Engineer: The target is the crossover junction endodeoxyribonuclease RuvC from Candidatus Roizmanbacteria, possibly just one domain: MKILAFDPGLARTGFAIFDTRGNSYTLQNYGCLFTDKSLCIEDRISSLLEQTKKLVQLHKPEAMIIEKIFFNINKKTVISVAQAQGALLAIAGQYKLKVHFLTPLQIKQTLTGYGRSDKKNVQKMVGLLLKMTKMPEPDDVVDAIACGLAYCSIKKFEI

The starting design is a 65-residue minibinder: MSPFDKAQAALEAKGYKLKERTDDYLQLEKPEKTLKGSPGVRVYEFLMKNGRAILIMEYVRRLNQ

Predicted complex (target, then binder):
Amino acid sequence: MKILAFDPGLARTGFAIFDTRGNSYTLQNYGCLFTDKSLCIEDRISSLLEQTKKLVQLHKPEAMIIEKIFFNINKKTVISVAQAQGALLAIAGQYKLKVHFLTPLQIKQTLTGYGRSDKKNVQKMVGLLLKMTKMPEPDDVVDAIACGLAYCSIKKFEI
Amino acid sequence: MSPFDKAQAALEAKGYKLKERTDDYLQLEKPEKTLKGSPGVRVYEFLMKNGRAILIMEYVRRLNQ
Repeated sequence: MKILAFDPGLARTGFAIFDTRGNSYTLQNYGCLFTDKSLCIEDRISSLLEQTKKLVQLHKPEAMIIEKIFFNINKKTVISVAQAQGALLAIAGQYKLKVHFLTPLQIKQTLTGYGRSDKKNVQKMVGLLLKMTKMPEPDDVVDAIACGLAYCSIKKFEI
Repeated sequence: MSPFDKAQAALEAKGYKLKERTDDYLQLEKPEKTLKGSPGVRVYEFLMKNGRAILIMEYVRRLNQ
């Protein structure tokens, strides 16, 4: 089955698509969605919604996995991230996708065994687990891959 | 000179090939192995908005053929 993982952000939203089967998973597609900073907020949200819709229509995932961000980040950033998340969730609702939220703590704990790991350590673990020779850019892409990878690891232990 | 002409020329200089172009949409791609070494392509997608070429997506797609 396919899952679609996101690291939401209004200017940049990282995404990754995994195909999962039993105890194995394959990273199929990964990249970034962009919105033009010169546009008004409603047009940026609409653009992100349309881009997300295209991803869902093309790949037909069964689940959407979203990294949830806590308010201990810059308050300005939290609002724009919540707005981006809203666009993603609207598409999940329209297409009847299962939605799973992962916190930064859950992702860190799953991938490194230590929930207080910094973001650089999480990115290093993604590279090691996927045997990457180079890291993708921007960082939003790696964060989305980390989110999807963490979900695949958690799901693997469900009965 | 269309904003798409400028964006297309810049990517073609980097080895990208045109995949689709309309008045409102531009897509170019270039072969690139995925992070795990499988065959893939890197893709850039643009929309025309307010007389500007707006980057909307950049991604790597695994080739499943």

How does it sit?

Analyst: Its fourth strand pairs with a target strand, with binder Ile56, Glu58, Val60 and Arg62 making backbone hydrogen bonds to target Phe34, Cys32, Tyr30 and Gln28, respectively. Binder Lys49 and Arg52 meet acidic residues at one end, and the loop bearing Leu35 rests near the other. All structures and outcomes here are computed, with no measurements behind them.

Engineer: Binder Lys33, in that loop, grazes target Tyr30. Evaluate the effect of Lys33Arg on predicted affinity.

Analyst: No discernible effect. Arginine keeps the charge and the same faint contact, so the starting design remains the incumbent.

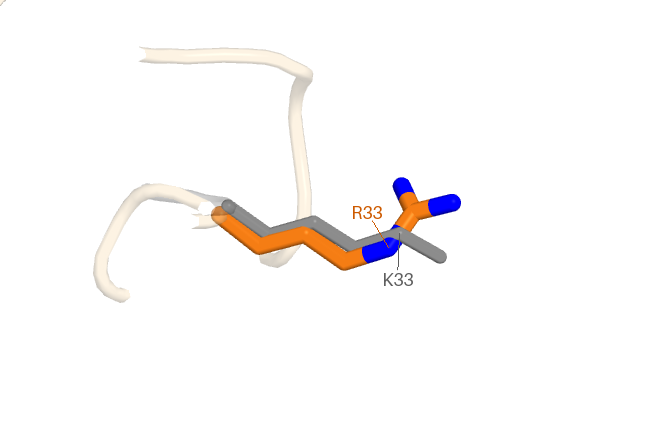
Lys33Arg has no target residue near enough to draw; close-ups show old side chains gray, new ones orange and target residues blue. Only one of the repeated predictions is pictured each time, with dashes for its possible hydrogen bonds; the description keeps to bonds found in a majority of the models.

Engineer: Binder Ile54, on the pairing strand, lies against target Asp36. Does Ile54Glu make binding less effective?

Analyst: Yes, far less in the prediction, with no reliable bound arrangement. A carboxylate beside Asp36 probably brings repulsion while giving up nonpolar packing.

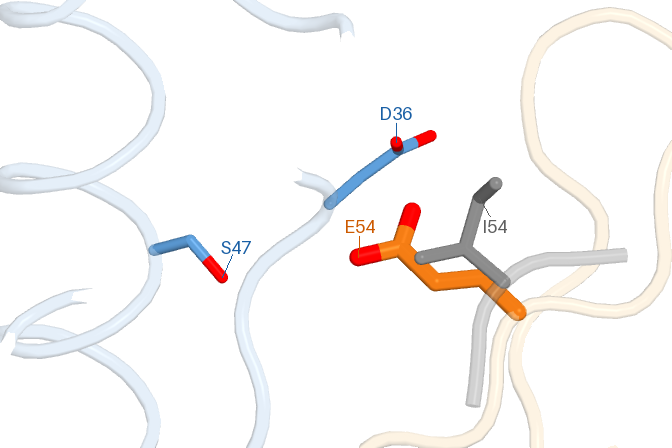
Ile54Glu is shown with target Asp36 and Ser47.

Engineer: Binder Leu35 touches target Tyr30, Met132 and Pro136, Ile54 touches Asp36, and Tyr59 touches Phe15. Are Leu35Phe, Ile54Ser and Tyr59Phe together likely to strengthen binding?

Analyst: No, they are predicted to weaken it greatly. The variant finds no convincing placement, and the three mutations' effects cannot be separated here.

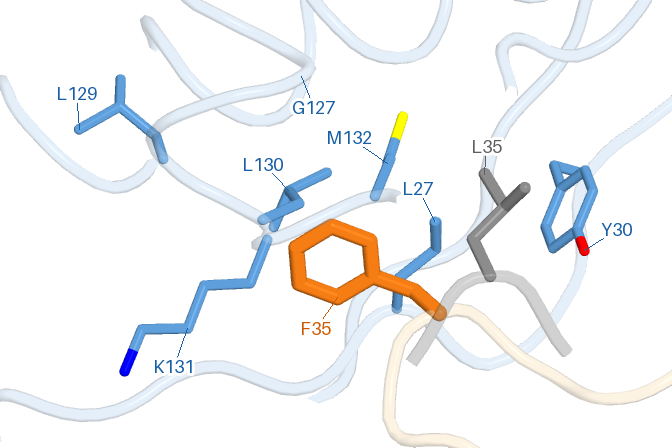
Leu35Phe is overlaid on the incumbent's pose near target Leu27, Tyr30, Leu130 and Met132.

Engineer: Binder Arg52 forms a salt bridge with target Asp36 and a hydrogen bond with Ser38, while Ile56 packs against Gln51. What do Arg52Tyr and Ile56Leu, combined with Leu35Phe in the loop, do to affinity?

Analyst: They sharply reduce predicted affinity, leaving the docking uncertain. Lost charge pairing or altered packing could each contribute.

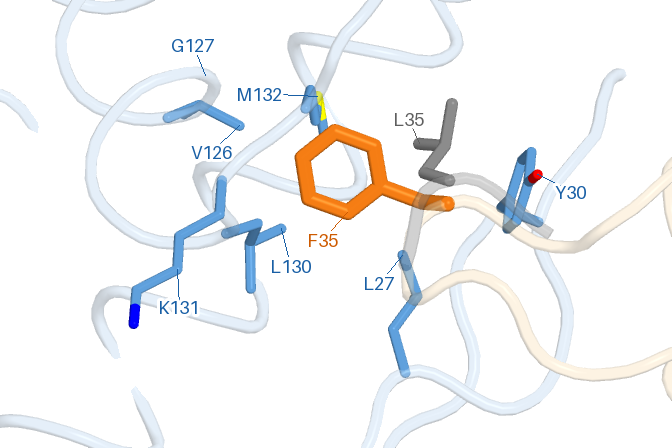
Leu35Phe from this variant is superposed on the incumbent beside target Tyr30, Val126, Leu130 and Met132.

Engineer: Consider Ile54Gly, removing the side chain that meets target Asp36. Does it raise, lower or preserve binding?

Analyst: It lowers predicted binding greatly, and no dependable complex emerges. Glycine offers nothing to pack with and may loosen the strand, so avoiding a negative charge is apparently not enough.

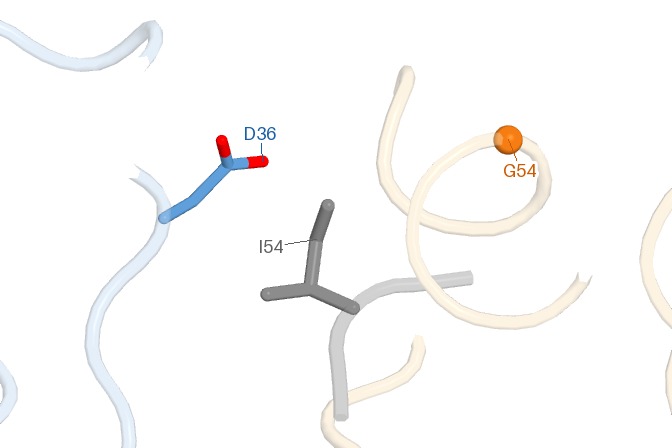
Ile54Gly is laid onto the incumbent's pose beside target Asp36.

Engineer: Binder Arg52 pairs with target Asp36, Arg61 brushes Gln28 and Asn29, and Asn64 has no lasting contact. Will the target be bound less tightly after Arg52Leu, Arg61Leu and Asn64Val?

Analyst: Yes, much less tightly by prediction, with no trustworthy pose. Three polar residues become hydrophobic, two of them beside polar target groups, but no single culprit is established.

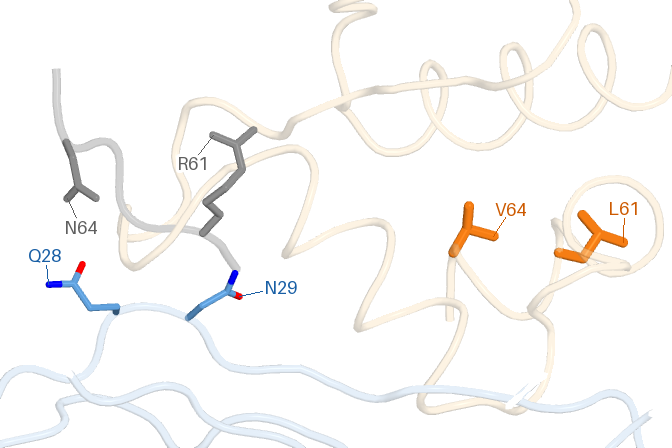
Asn64Val and Arg61Leu are overlaid on the incumbent's pose with target Gln28 and Asn29.

Engineer: Binder Glu58 pairs through its backbone with target Cys32. Evaluate Glu58Ile.

Analyst: Predicted affinity decreases steeply, and the binder's position becomes unclear. Isoleucine normally suits strands and could make the same backbone bonds, so the contacts do not explain this.

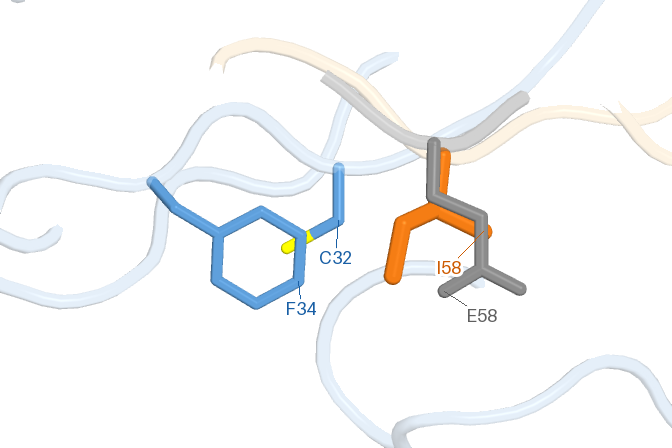
Glu58Ile appears with target Cys32 and Phe34.

Engineer: Does Arg52Lys, at the binder's link to target Asp36 and Ser38, make it less effective?

Analyst: No, it is predicted to be about equally effective, and the incumbent stays. Lysine only skims Ser38, without the salt bridge. That bridge therefore looks dispensable, though positive charge nearby may still help.

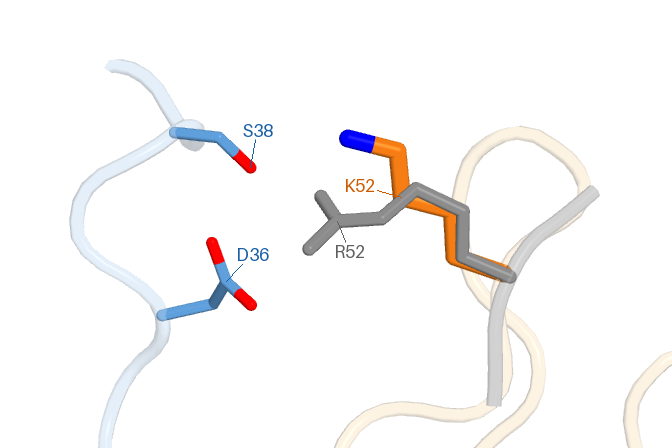
Arg52Lys is shown beside target Asp36 and Ser38.

Engineer: Binder Thr34, in the loop, makes glancing contact with target Tyr30. Is Thr34Ala likely to strengthen binding?

Analyst: Yes, the prediction improves, and this variant becomes the incumbent. Alanine has no steady contact itself, but neighboring Leu35 gives up Pro136 and its backbone hydrogen bond to Tyr30, gaining target Leu27 and Leu130. The smaller residue may let the loop settle against that hydrophobic patch.

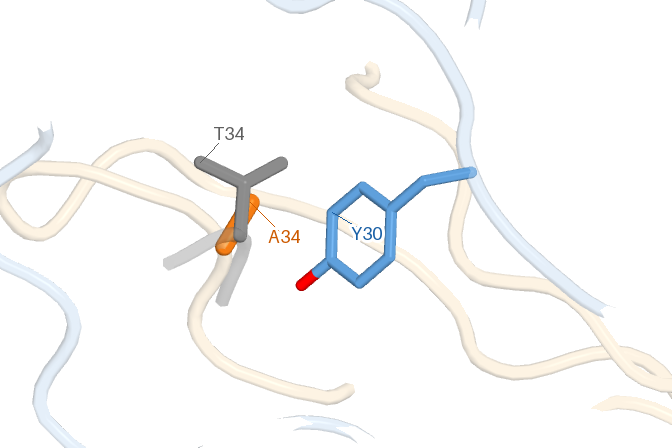
Thr34Ala appears next to target Tyr30.

Engineer: What does Ile54Leu, at the binder residue resting on target Asp36, do to affinity?

Analyst: It raises predicted affinity and joins Thr34Ala in the incumbent. Leucine keeps Asp36 and adds target Leu39, while binder Arg62 gains a hydrogen bond to the Leu27 backbone. Branching farther from the main chain probably helps leucine reach a hydrophobic partner, something glutamate, serine and glycine are ill suited to.

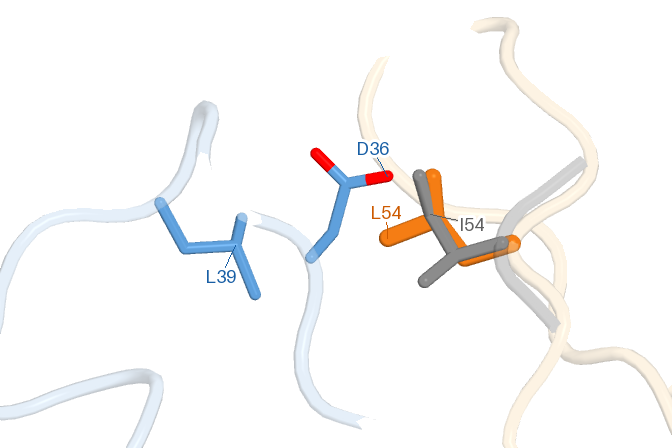
Ile54Leu is shown with target Asp36 and Leu39.

Engineer: Consider Tyr59Phe alone, where the binder's strand presses on target Phe15. Does it raise, lower or preserve binding?

Analyst: It lowers predicted binding substantially. The ring still meets Phe15, but the binder shifts and Arg62 loses its bond to Leu27. The hydroxyl seems to matter, although the contacts do not reveal why.

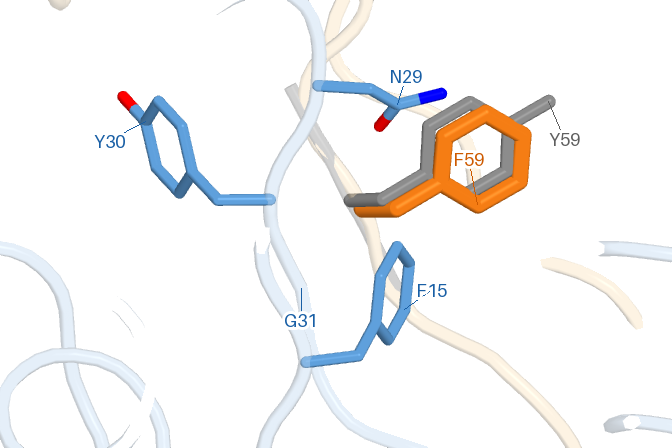
Tyr59Phe appears among target Phe15, Asn29, Tyr30 and Gly31.

Engineer: Binder Leu55 packs against target Phe34. Will the target be bound less tightly after Leu55Phe?

Analyst: Yes, far less tightly in the model, which cannot place the binder with confidence. The larger, rigid ring may crowd the site and disturb strand pairing.

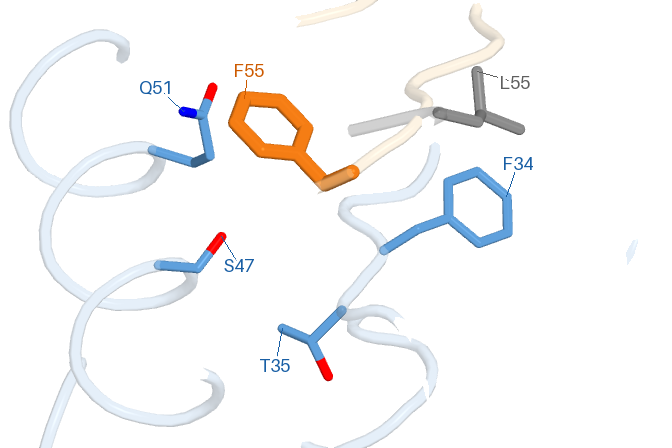
Leu55Phe is superposed on the incumbent near target Phe34, Thr35, Ser47 and Gln51.

Engineer: Binder Lys49, on the third strand, touches target Leu39 and forms a salt bridge with Asp43. Evaluate Lys49Leu.

Analyst: Predicted affinity decreases. Leucine retains the Leu39 contact but loses the bridge, suggesting that lysine serves twice, packing with its hydrocarbon stem and pairing with its charged tip.

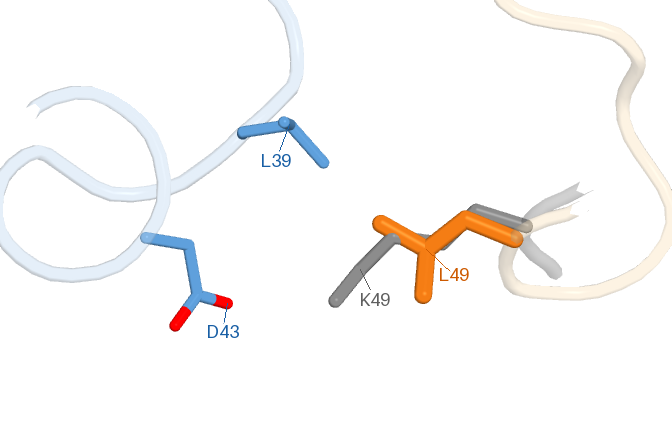
Lys49Leu is shown with target Leu39 and Asp43.

Engineer: Binder Lys33 now grazes target Thr133, and Arg61 rests on Asn29. Arg62 packs against Thr26 and Gln28 and bonds to the Leu27 backbone. Do Lys33Arg, Arg61Gln and Arg62Phe together make binding less effective?

Analyst: No, they are predicted to make it more effective, and all three enter the incumbent. Arg33 makes a backbone hydrogen bond to Thr133, and Gln61 bonds to Asn29 and the Gln28 backbone. Phe62 keeps the strand pairing and lies against Leu27, Gln28 and Tyr30. Binder Ala34 also gains Tyr30, and Met57 gains Phe15.

An amide among polar groups and a ring on a largely nonpolar surface are plausible matches. Lys33Arg was neutral alone on the starting design, but the credit here cannot be divided.

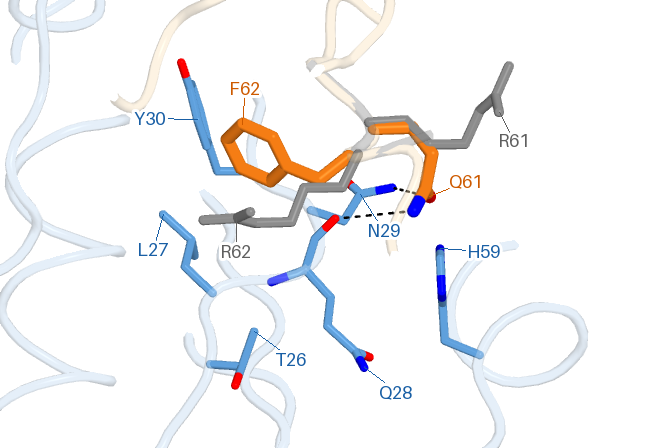
Arg62Phe and Arg61Gln appear with target Leu27, Gln28, Asn29 and Tyr30.

Engineer: Binder Ala34 now touches target Tyr30 and bonds through its backbone to Thr133. Arg52 holds Asp36 and Ser38, and Phe62 covers Leu27, Gln28 and Tyr30. Are Ala34Asp, Arg52His and Phe62Tyr likely to strengthen binding?

Analyst: No, the prediction is much weaker. Asp34 and His52 have no stable contacts, and Tyr62 loses Leu27. Binder Leu35 trades Leu130 for Thr133, while Arg33 and Lys36 lose backbone bonds to Thr133 and Lys131. Aspartate may unsettle the loop, but it is not tested alone.

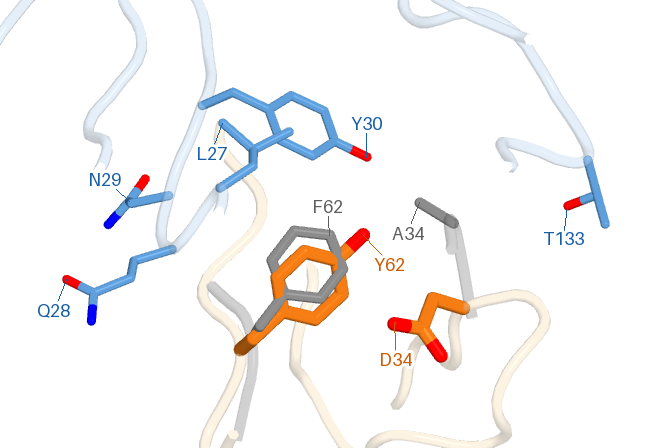
Phe62Tyr and Ala34Asp are shown with target Leu27, Gln28, Tyr30 and Thr133.

Engineer: Binder Leu35 sits against target Leu130 and Met132. What does Leu35Phe do to affinity by itself?

Analyst: It reduces predicted affinity. The ring keeps both contacts and adds Leu27, but binder Lys36 loses its backbone bond to Lys131. The extra bulk probably displaces the loop, costing more than the added packing returns.

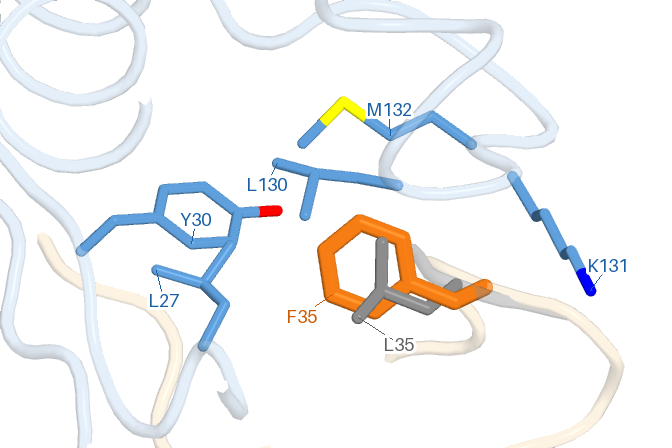
Leu35Phe appears among target Leu27, Tyr30, Leu130, Lys131 and Met132.

Engineer: Which design comes out best overall?

Analyst: The one carrying Lys33Arg, Thr34Ala, Ile54Leu, Arg61Gln and Arg62Phe. It is predicted to bind far better than the start, with a confidently modelled interface: MSPFDKAQAALEAKGYKLKERTDDYLQLEKPERALKGSPGVRVYEFLMKNGRALLIMEYVQFLNQ

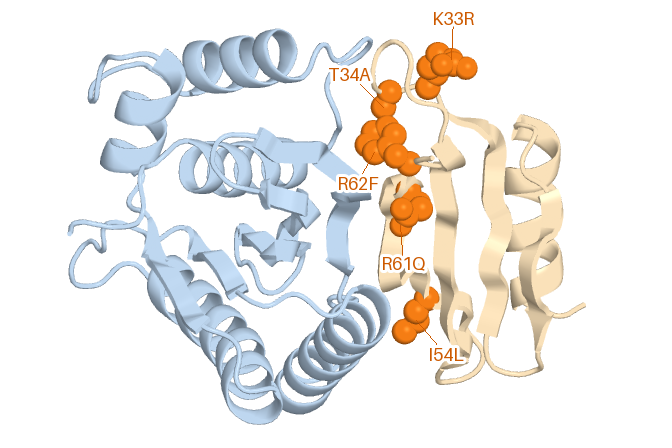
The final complex shows the target in pale blue, the binder in pale orange and the changed side chains as orange spheres.

Engineer: What does this target want from a binder?

Analyst: The predictions favor a strand whose positions 56, 58, 60 and 62 pair with target Gln28 through Phe34. Along it, they favor leucine at 54 to reach target Leu39, leucine at 55 against Phe34, and keeping Glu58 and Tyr59. Gln61 and Phe62 look useful as part of a combination. Binder Lys49 suits target Asp43, and position 52 accepts arginine or lysine. In the loop, small Ala34 and aliphatic Leu35 suit the surface around target Leu130 and Met132, with backbone bonds to Lys131 and Thr133.

They disfavor glutamate or glycine at binder position 54, isoleucine at 58, leucine at 49, and phenylalanine at 35, 55 or 59. Even a conservative swap or an extra contact can be costly if it unseats the strand or loop.